# Side-chain swaps in a minibinder against a YbgC/YbaW thioesterase

The starting design was an 80-residue minibinder, modelled against a YbgC/YbaW family acyl-CoA thioester hydrolase from Pseudomonadota. All structures and binding outcomes described here were computed, not measured.

Target sequence: MDWDYPQPFILPVMPQAGDIDGLNHTNNAVYVRWCEQAGWAHSEGLGLSLDDYRRLDRAMAIRRGDYAYLLPTVEGEALSLATWLVGGDGKLTMERRFQLVRDSDGATVLRGRWELVCIEIGSGRPRRMPAAFLDTYMPVVVAAPTA

Starting design: DKNEFSVALLGELTDFNREILTDYLVKYKKVPEEKVKKAFDNPPPDPKPAPPPDPDVTVYPLPSRDKDGKPVGYIIRVRN

Predicted starting complex, target first:
Amino acid sequence: MDWDYPQPFILPVMPQAGDIDGLNHTNNAVYVRWCEQAGWAHSEGLGLSLDDYRRLDRAMAIRRGDYAYLLPTVEGEALSLATWLVGGDGKLTMERRFQLVRDSDGATVLRGRWELVCIEIGSGRPRRMPAAFLDTYMPVVVAAPTA
Amino acid sequence: DKNEFSVALLGELTDFNREILTDYLVKYKKVPEEKVKKAFDNPPPDPKPAPPPDPDVTVYPLPSRDKDGKPVGYIIRVRN
Repeated sequence: MDWDYPQPFILPVMPQAGDIDGLNHTNNAVYVRWCEQAGWAHSEGLGLSLDDYRRLDRAMAIRRGDYAYLLPTVEGEALSLATWLVGGDGKLTMERRFQLVRDSDGATVLRGRWELVCIEIGSGRPRRMPAAFLDTYMPVVVAAPTA
Repeated sequence: DKNEFSVALLGELTDFNREILTDYLVKYKKVPEEKVKKAFDNPPPDPKPAPPPDPDVTVYPLPSRDKDGKPVGYIIRVRN
């Protein structure tokens, strides 16, 4: 399987009957929900939980999300949703990428990108990442694919 | 050289969900079944999730707990 980056964090997903729109394809909003689940699961797998965010009064908020819907999917398809942290300024911002692959043939069906900014939860204002975020996230940032 | 990846299971680690995830890893990710089963039978000794240096497949819980005190999910780390 040809992932855009090394060391993917993968959330297996499958469109259910309730995810299907009137054109018999997975609703576009479902892909966004899966990406958010994958982002949360990735942070949890690295050791940061909701309790940590509340205690620190900090979270990485999505400032911008971009999604390219490349191929439709249908109910019951086995899909692999990969995510990576691919950039960060070591202070305030990070970038997350997503690639959704159909397991039957390896085709990429969606690519996604988030611009993340650290915020103070109570105010919503941008605020420097605490040491706990930097120590957790920066070591797992993957380099962009080398040409 | 090695394909390293992690797979999340969201929910309880039931015998049924272990079988489904095992079939997924074997069928679609080409992970040897014996290594997957060994990882499920040998939980990590470290309470904090970390990539182990030696085992090819490791399973460990996510830190958050549901209302019954069970992990909200699990991570399967693979080093092919």

The binder's first strand paired with the target segment around Phe9 and Ile10 through backbone hydrogen bonds. Its first helix presented Tyr24, Tyr28 and Lys29 to a patch formed by target Pro12, Ala78, Ser80 and Asp103, while its Leu62–Ser64 loop lay against a target helix at Glu44. Each new design was built from, and compared with, the best so far, here called the working design.

## 1. Ser64→Gly

Binder Ser64 hydrogen-bonded to target Glu44 through both backbone and side chain. Swapping it for glycine seemed to hurt predicted binding severely. No reliable arrangement of the complex emerged. Glycine removes the hydroxyl and frees the backbone, either of which may have unsettled the loop.

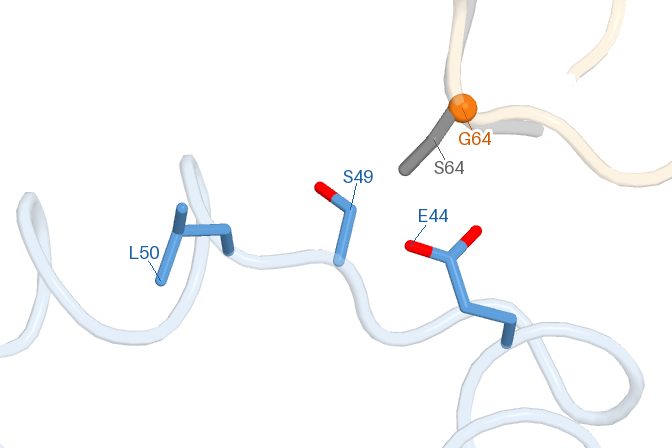
Ser64→Gly near target Glu44, Ser49 and Leu50, with the old side chain gray, the new one orange and target residues blue. Each close-up shows one of several predicted models, with close polar atoms joined by dashes; the text goes by what most predictions agree on, which may be fewer bonds.

## 2. Leu10→Lys and Ile75→Thr

Binder Leu10, in the first strand, touched target Leu11, and Ile75, in the third, rested against target Phe9 and Gly45. With both swaps, the complex was predicted to form far less readily. The binder could not be placed with confidence. Polar groups probably suited these nonpolar contacts poorly, though neither swap could be blamed individually.

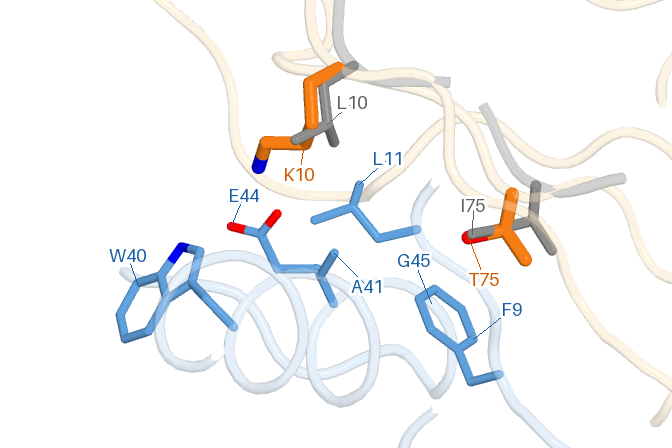
Ile75→Thr and Leu10→Lys, with target Phe9, Leu11, Trp40, Ala41, Glu44 and Gly45.

## 3. Phe5→Arg and Tyr28→Glu

Binder Phe5 covered target Pro8 and Ile10, while Tyr28 met target Ala78 and Asp103. The computed call for this pair was that binding was sharply down. The binder's position became uncertain. Two aromatic rings had given way to charges, and the glutamate may also have been repelled by Asp103.

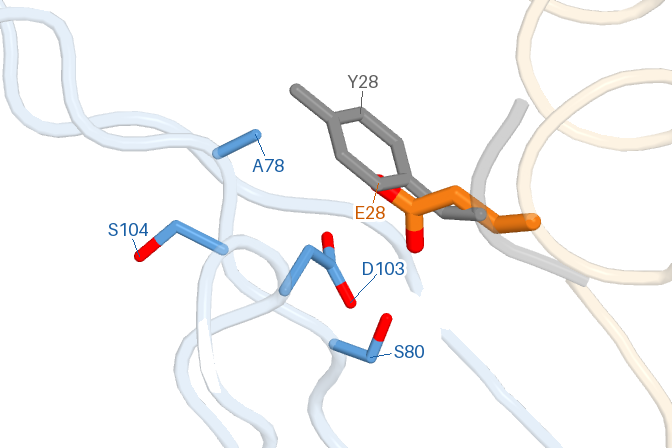
Tyr28→Glu laid onto the earlier design's pose, near target Ala78, Ser80 and Asp103.

## 4. Ser64→Val

Valine replaced the binder loop serine that hydrogen-bonded to target Glu44. The modelled complex seemed much more loosely bound. Val64 touched target Glu44 and Ser49 but made neither hydrogen bond. Together with the glycine result, this suggested that the position needed polar bonding, for which bulk was no substitute.

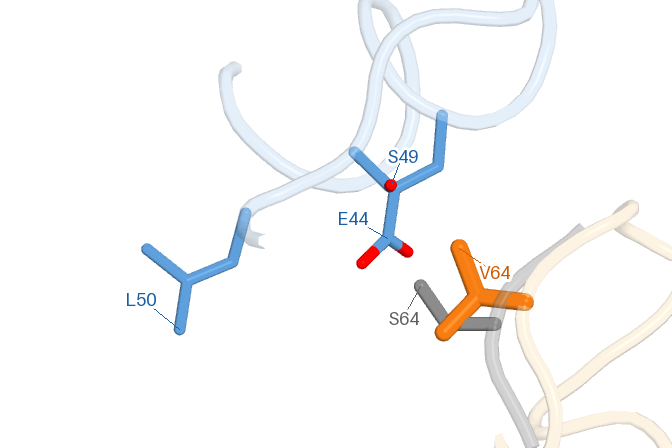
Ser64→Val beside target Glu44, Ser49 and Leu50.

## 5. Tyr24→Arg and Ser64→Pro

Binder Tyr24 lay against target Pro12 and hydrogen-bonded to Ser80, while binder Ser64 held target Glu44. Introduced together, the swaps were a setback for predicted binding.

Arg24 touched target Pro12 and Ala78, bonded to the Leu79 backbone and formed a salt bridge with Asp103. Pro64, lacking both a hydroxyl and an amide hydrogen, merely rested on Glu44. Binder Pro63 lost target Glu44 and Gly47, and binder Tyr28 lost Ala78. These losses may have outweighed the arginine's new bonds.

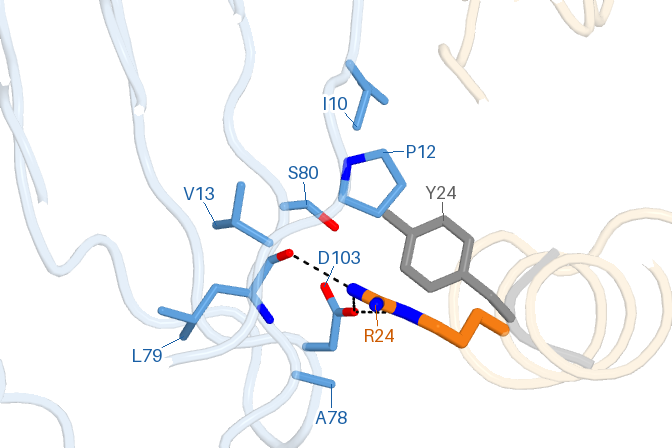
Tyr24→Arg among target Pro12, Ala78, Leu79, Ser80 and Asp103.

## 6. Ala8→Pro

Binder Ala8 touched target Phe9 and shared a backbone hydrogen bond with target Ile10. Proline here appeared to damage predicted binding badly, and no dependable binding mode was found. Proline cannot donate a backbone hydrogen bond and fits strands poorly, so it probably disrupted the pairing.

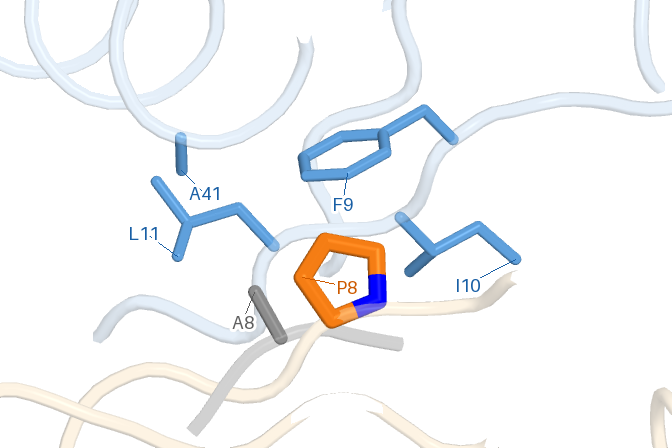
Ala8→Pro opposite target Phe9, Ile10 and Leu11.

## 7. Leu62→Phe

Binder Leu62, in the loop, touched only target Glu44. With phenylalanine in its place, the complex was expected to form more readily, and this variant became the working design.

Phe62 reached target Ala41 as well as Glu44. Binder Tyr60 also settled against target Gly45, and Ser64 gained a hydrogen bond to the target's Leu50 backbone. The broad, flat ring probably covered the helix surface more fully and helped seat its neighbours.

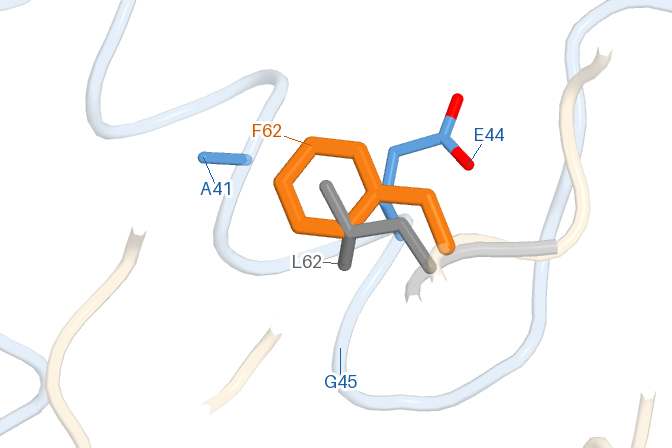
Leu62→Phe against target Ala41, Glu44 and Gly45.

## 8. Tyr28→Lys

Tyr28, on the binder's helix, contacted target Ala78 and Asp103. For lysine at this position, the prediction was that binding went down. Lys28 only grazed Asp103, and neighbouring Lys29 lost its salt bridge to that residue. The ring apparently supplied packing that a flexible chain could not, even one of complementary charge.

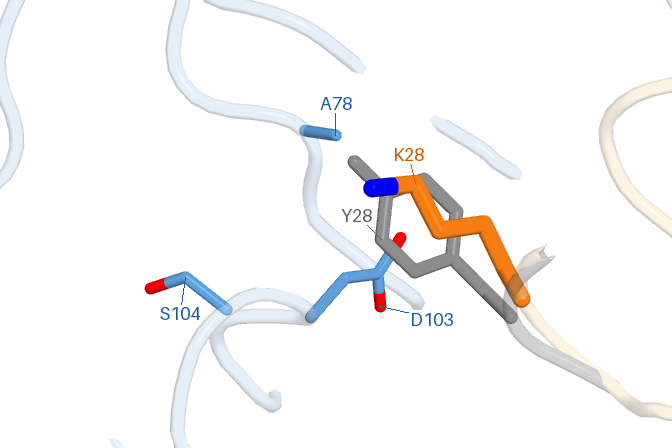
Tyr28→Lys near target Ala78, Asp103 and Ser104.

## 9. Leu10→Tyr and Phe62→Met

Binder Leu10 touched target Leu11, and Phe62 spanned target Ala41 and Glu44. With both swaps, the predicted complex seemed less tightly bound. Tyr10 kept Leu11, reached Ala41 and hydrogen-bonded to the backbones of target Gln37 and Ala41, whereas Met62 retained only Glu44. Losing the ring at 62 was a plausible cause, but the tyrosine could not be cleared.

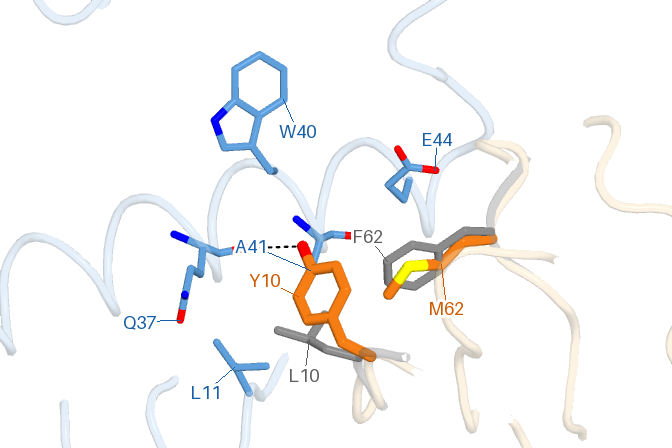
Leu10→Tyr and Phe62→Met, with target Leu11, Gln37, Trp40, Ala41 and Glu44.

## 10. Leu10→Gln and Pro63→Thr

Binder Leu10 met target Leu11, while Pro63 nestled against target Glu44, Gly47 and Ser49. These swaps together were a major setback for computed binding. Gln10 still touched Leu11, but Thr63 only brushed the proline's three partners, and binder Ser64 lost its bond to target Leu50. Proline's rigidity may have kept the loop in shape, although the polar glutamine could also have contributed.

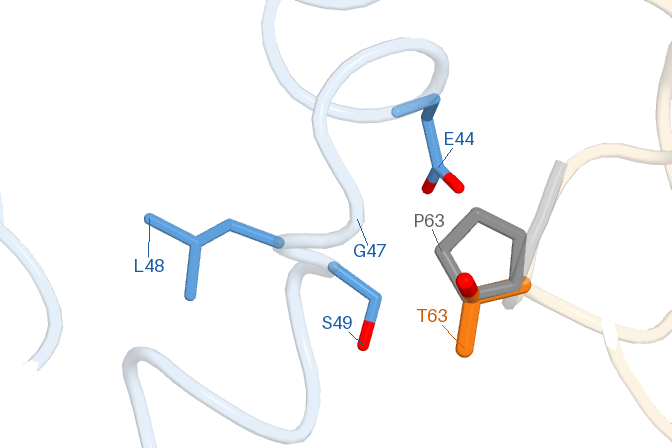
Pro63→Thr beside target Glu44, Gly47, Leu48 and Ser49.

## 11. Tyr24→Ser

Binder Tyr24 bridged target Pro12 and Ser80 with its ring and hydroxyl. Shortening it to serine seemed to hurt predicted binding. Ser24 lost both partners and made only marginal contact with target Asp103. Binder Tyr28 also lost target Ala78, and Ser64 its bond to Leu50. Serine's hydroxyl was probably on too short a side chain to replace tyrosine's.

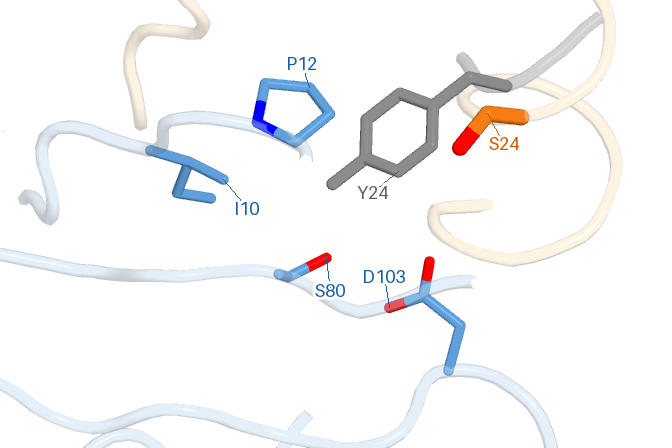
Tyr24→Ser, with target Ile10, Pro12, Ser80 and Asp103.

## 12. Ser6→Ile and Phe62→Tyr

Binder Ser6 made backbone hydrogen bonds with target Pro8 and Ile10 and touched Phe9, while Phe62 covered target Ala41 and Glu44. After both swaps, the modelled complex was much less inclined to form.

Ile6 preserved the serine's contacts. Tyr62 added a hydrogen bond to the target's Ala41 backbone and a contact with Gly45, and binder Leu10 reached Ala41. However, binder Tyr60 lost both its hydrogen bond and its packing with Gly45, and Pro63 lost Glu44. The extra hydroxyl may have displaced these neighbours, though its effect was not isolated.

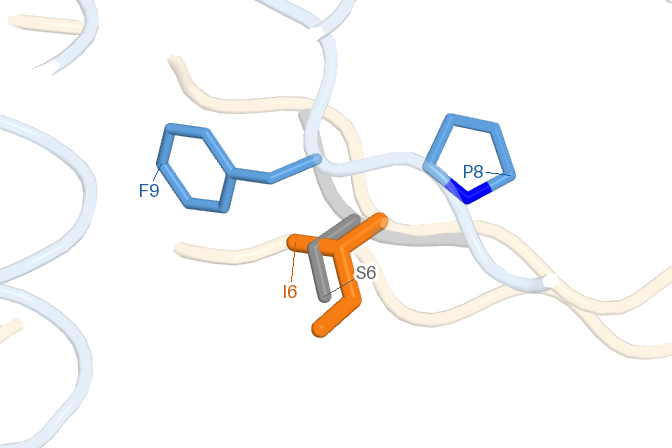
Ser6→Ile beside target Pro8 and Phe9.

## 13. Phe5→Met and Ala8→Pro

In the binder's first strand, Phe5 lay over target Pro8 and Ile10, and Ala8 touched Phe9 and bonded to the Ile10 backbone. Predicted binding for this pair was steeply down, with no trustworthy placement of the binder. Proline alone had done the same in design 6, so little could be learned about methionine.

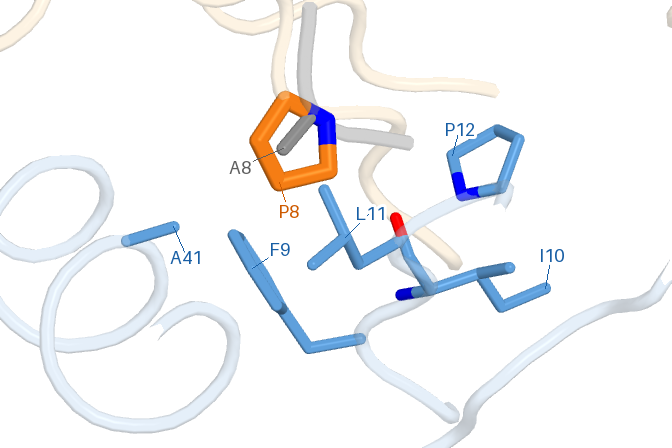
Ala8→Pro laid onto the earlier design's pose, opposite target Phe9, Ile10, Leu11 and Pro12.

## 14. Leu10→Val and Phe62→Tyr

Binder Leu10 rested against target Leu11, and Phe62 against target Ala41 and Glu44. With these swaps, the computed complex seemed far more loosely bound.

The shorter Val10 scarcely reached Leu11. Tyr62 kept the phenylalanine's partners and again added Gly45, while binder Tyr60 again lost its packing there. Binder Pro63 also lost target Ser49, and Ser64 its bond to Leu50. The repetition cast suspicion on the tyrosine, although valine's reduced reach may have mattered too.

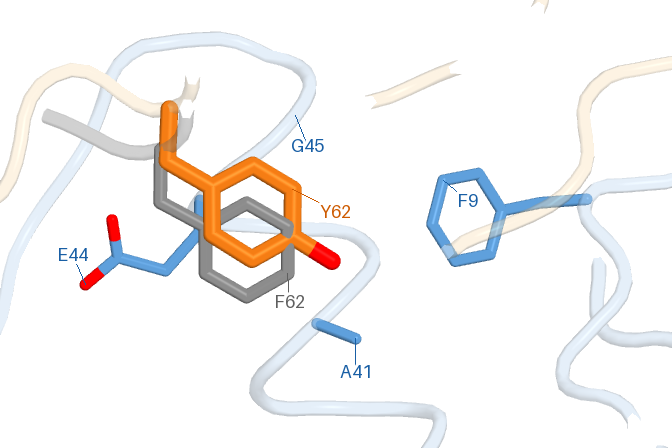
Phe62→Tyr near target Phe9, Ala41, Glu44 and Gly45.

## 15. Leu10→Ile and Leu21→Ile

Binder Leu10 touched target Leu11, whereas Leu21, in the helix, lay just within reach of target Pro12. Introduced together, the isoleucines were an improvement for predicted binding, and both passed into the working design.

Ile10 contacted target Trp40 as well as Leu11, and binder Phe62 also reached Trp40. Ile21 remained peripheral. A fuller hydrophobic cluster around the tryptophan was the likeliest explanation, but neither swap was tested alone.

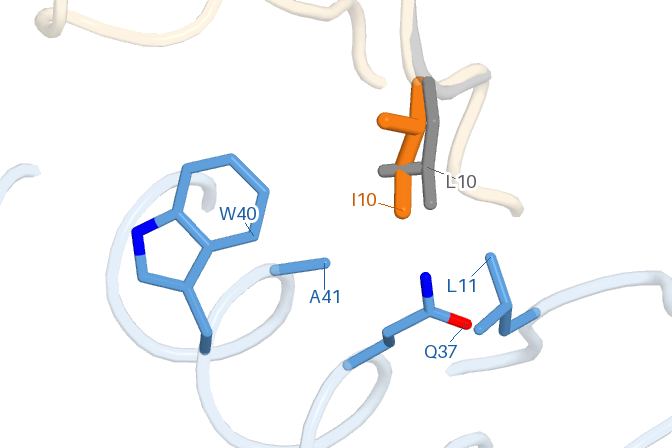
Leu10→Ile among target Leu11, Gln37, Trp40 and Ala41.

## 16. Ile10→Ser and Tyr28→Phe

Binder Ile10 lay against target Leu11 and Trp40, and Tyr28 against target Ala78 and Asp103. This pair seemed to weaken predicted binding greatly. Phe28 kept both of the tyrosine's contacts, but Ser10 hardly met Leu11, and Trp40 lost contact with binder positions 10, 62 and 72. Loss of that cluster was the probable cause, though a role for the tyrosine hydroxyl remained possible.

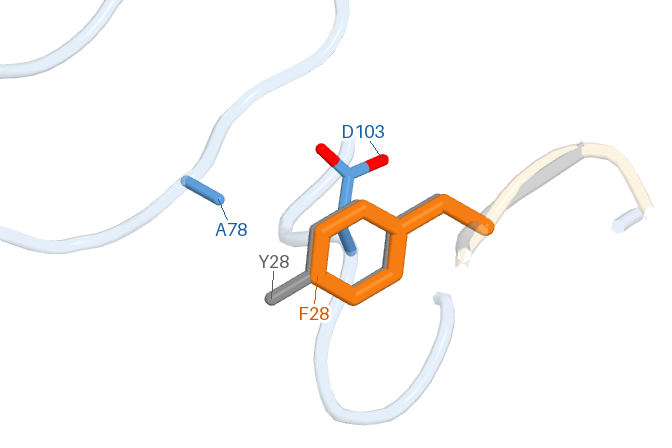
Tyr28→Phe beside target Ala78 and Asp103.

## What the predictions favor

The best design overall was design 15, carrying Leu10→Ile, Leu21→Ile and Leu62→Phe. Its interface was modelled with confidence, and its predicted binding was far better than that of the starting design.

Final design: DKNEFSVALIGELTDFNREIITDYLVKYKKVPEEKVKKAFDNPPPDPKPAPPPDPDVTVYPFPSRDKDGKPVGYIIRVRN

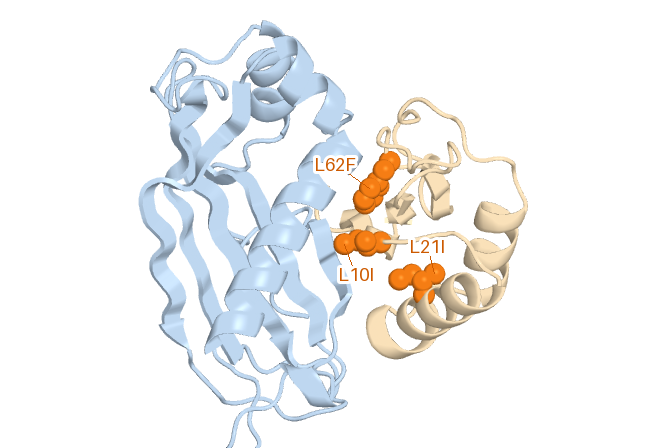
The whole final complex, with the target pale blue, the binder pale orange and side chains that differ from the start as orange spheres.

The predictions favored a binder that paired its backbone with the target's strand through positions 6 and 8, flanked by nonpolar Phe5 and Ile75. They also favored hydrophobic cover for target Leu11, Trp40 and Ala41, supplied by Ile10, Phe62 and Val72, with binder Tyr60 seated on target Gly45. Near target Glu44, the preferred loop combined a rigid Pro63 with a small, hydrogen-bonding Ser64. On the binder's helix, Tyr24 and Tyr28 provided aromatic packing, while Lys29 paired with target Asp103.

Single swaps argued against proline at binder position 8, glycine or valine at 64, serine at 24 and lysine at 28. Paired swaps argued, less certainly, against small or polar residues at 10, tyrosine or methionine at 62, threonine at 63 or 75, and charges at 5 or 28. New hydrogen bonds and salt bridges did not ensure better predicted binding when established packing was lost alongside them.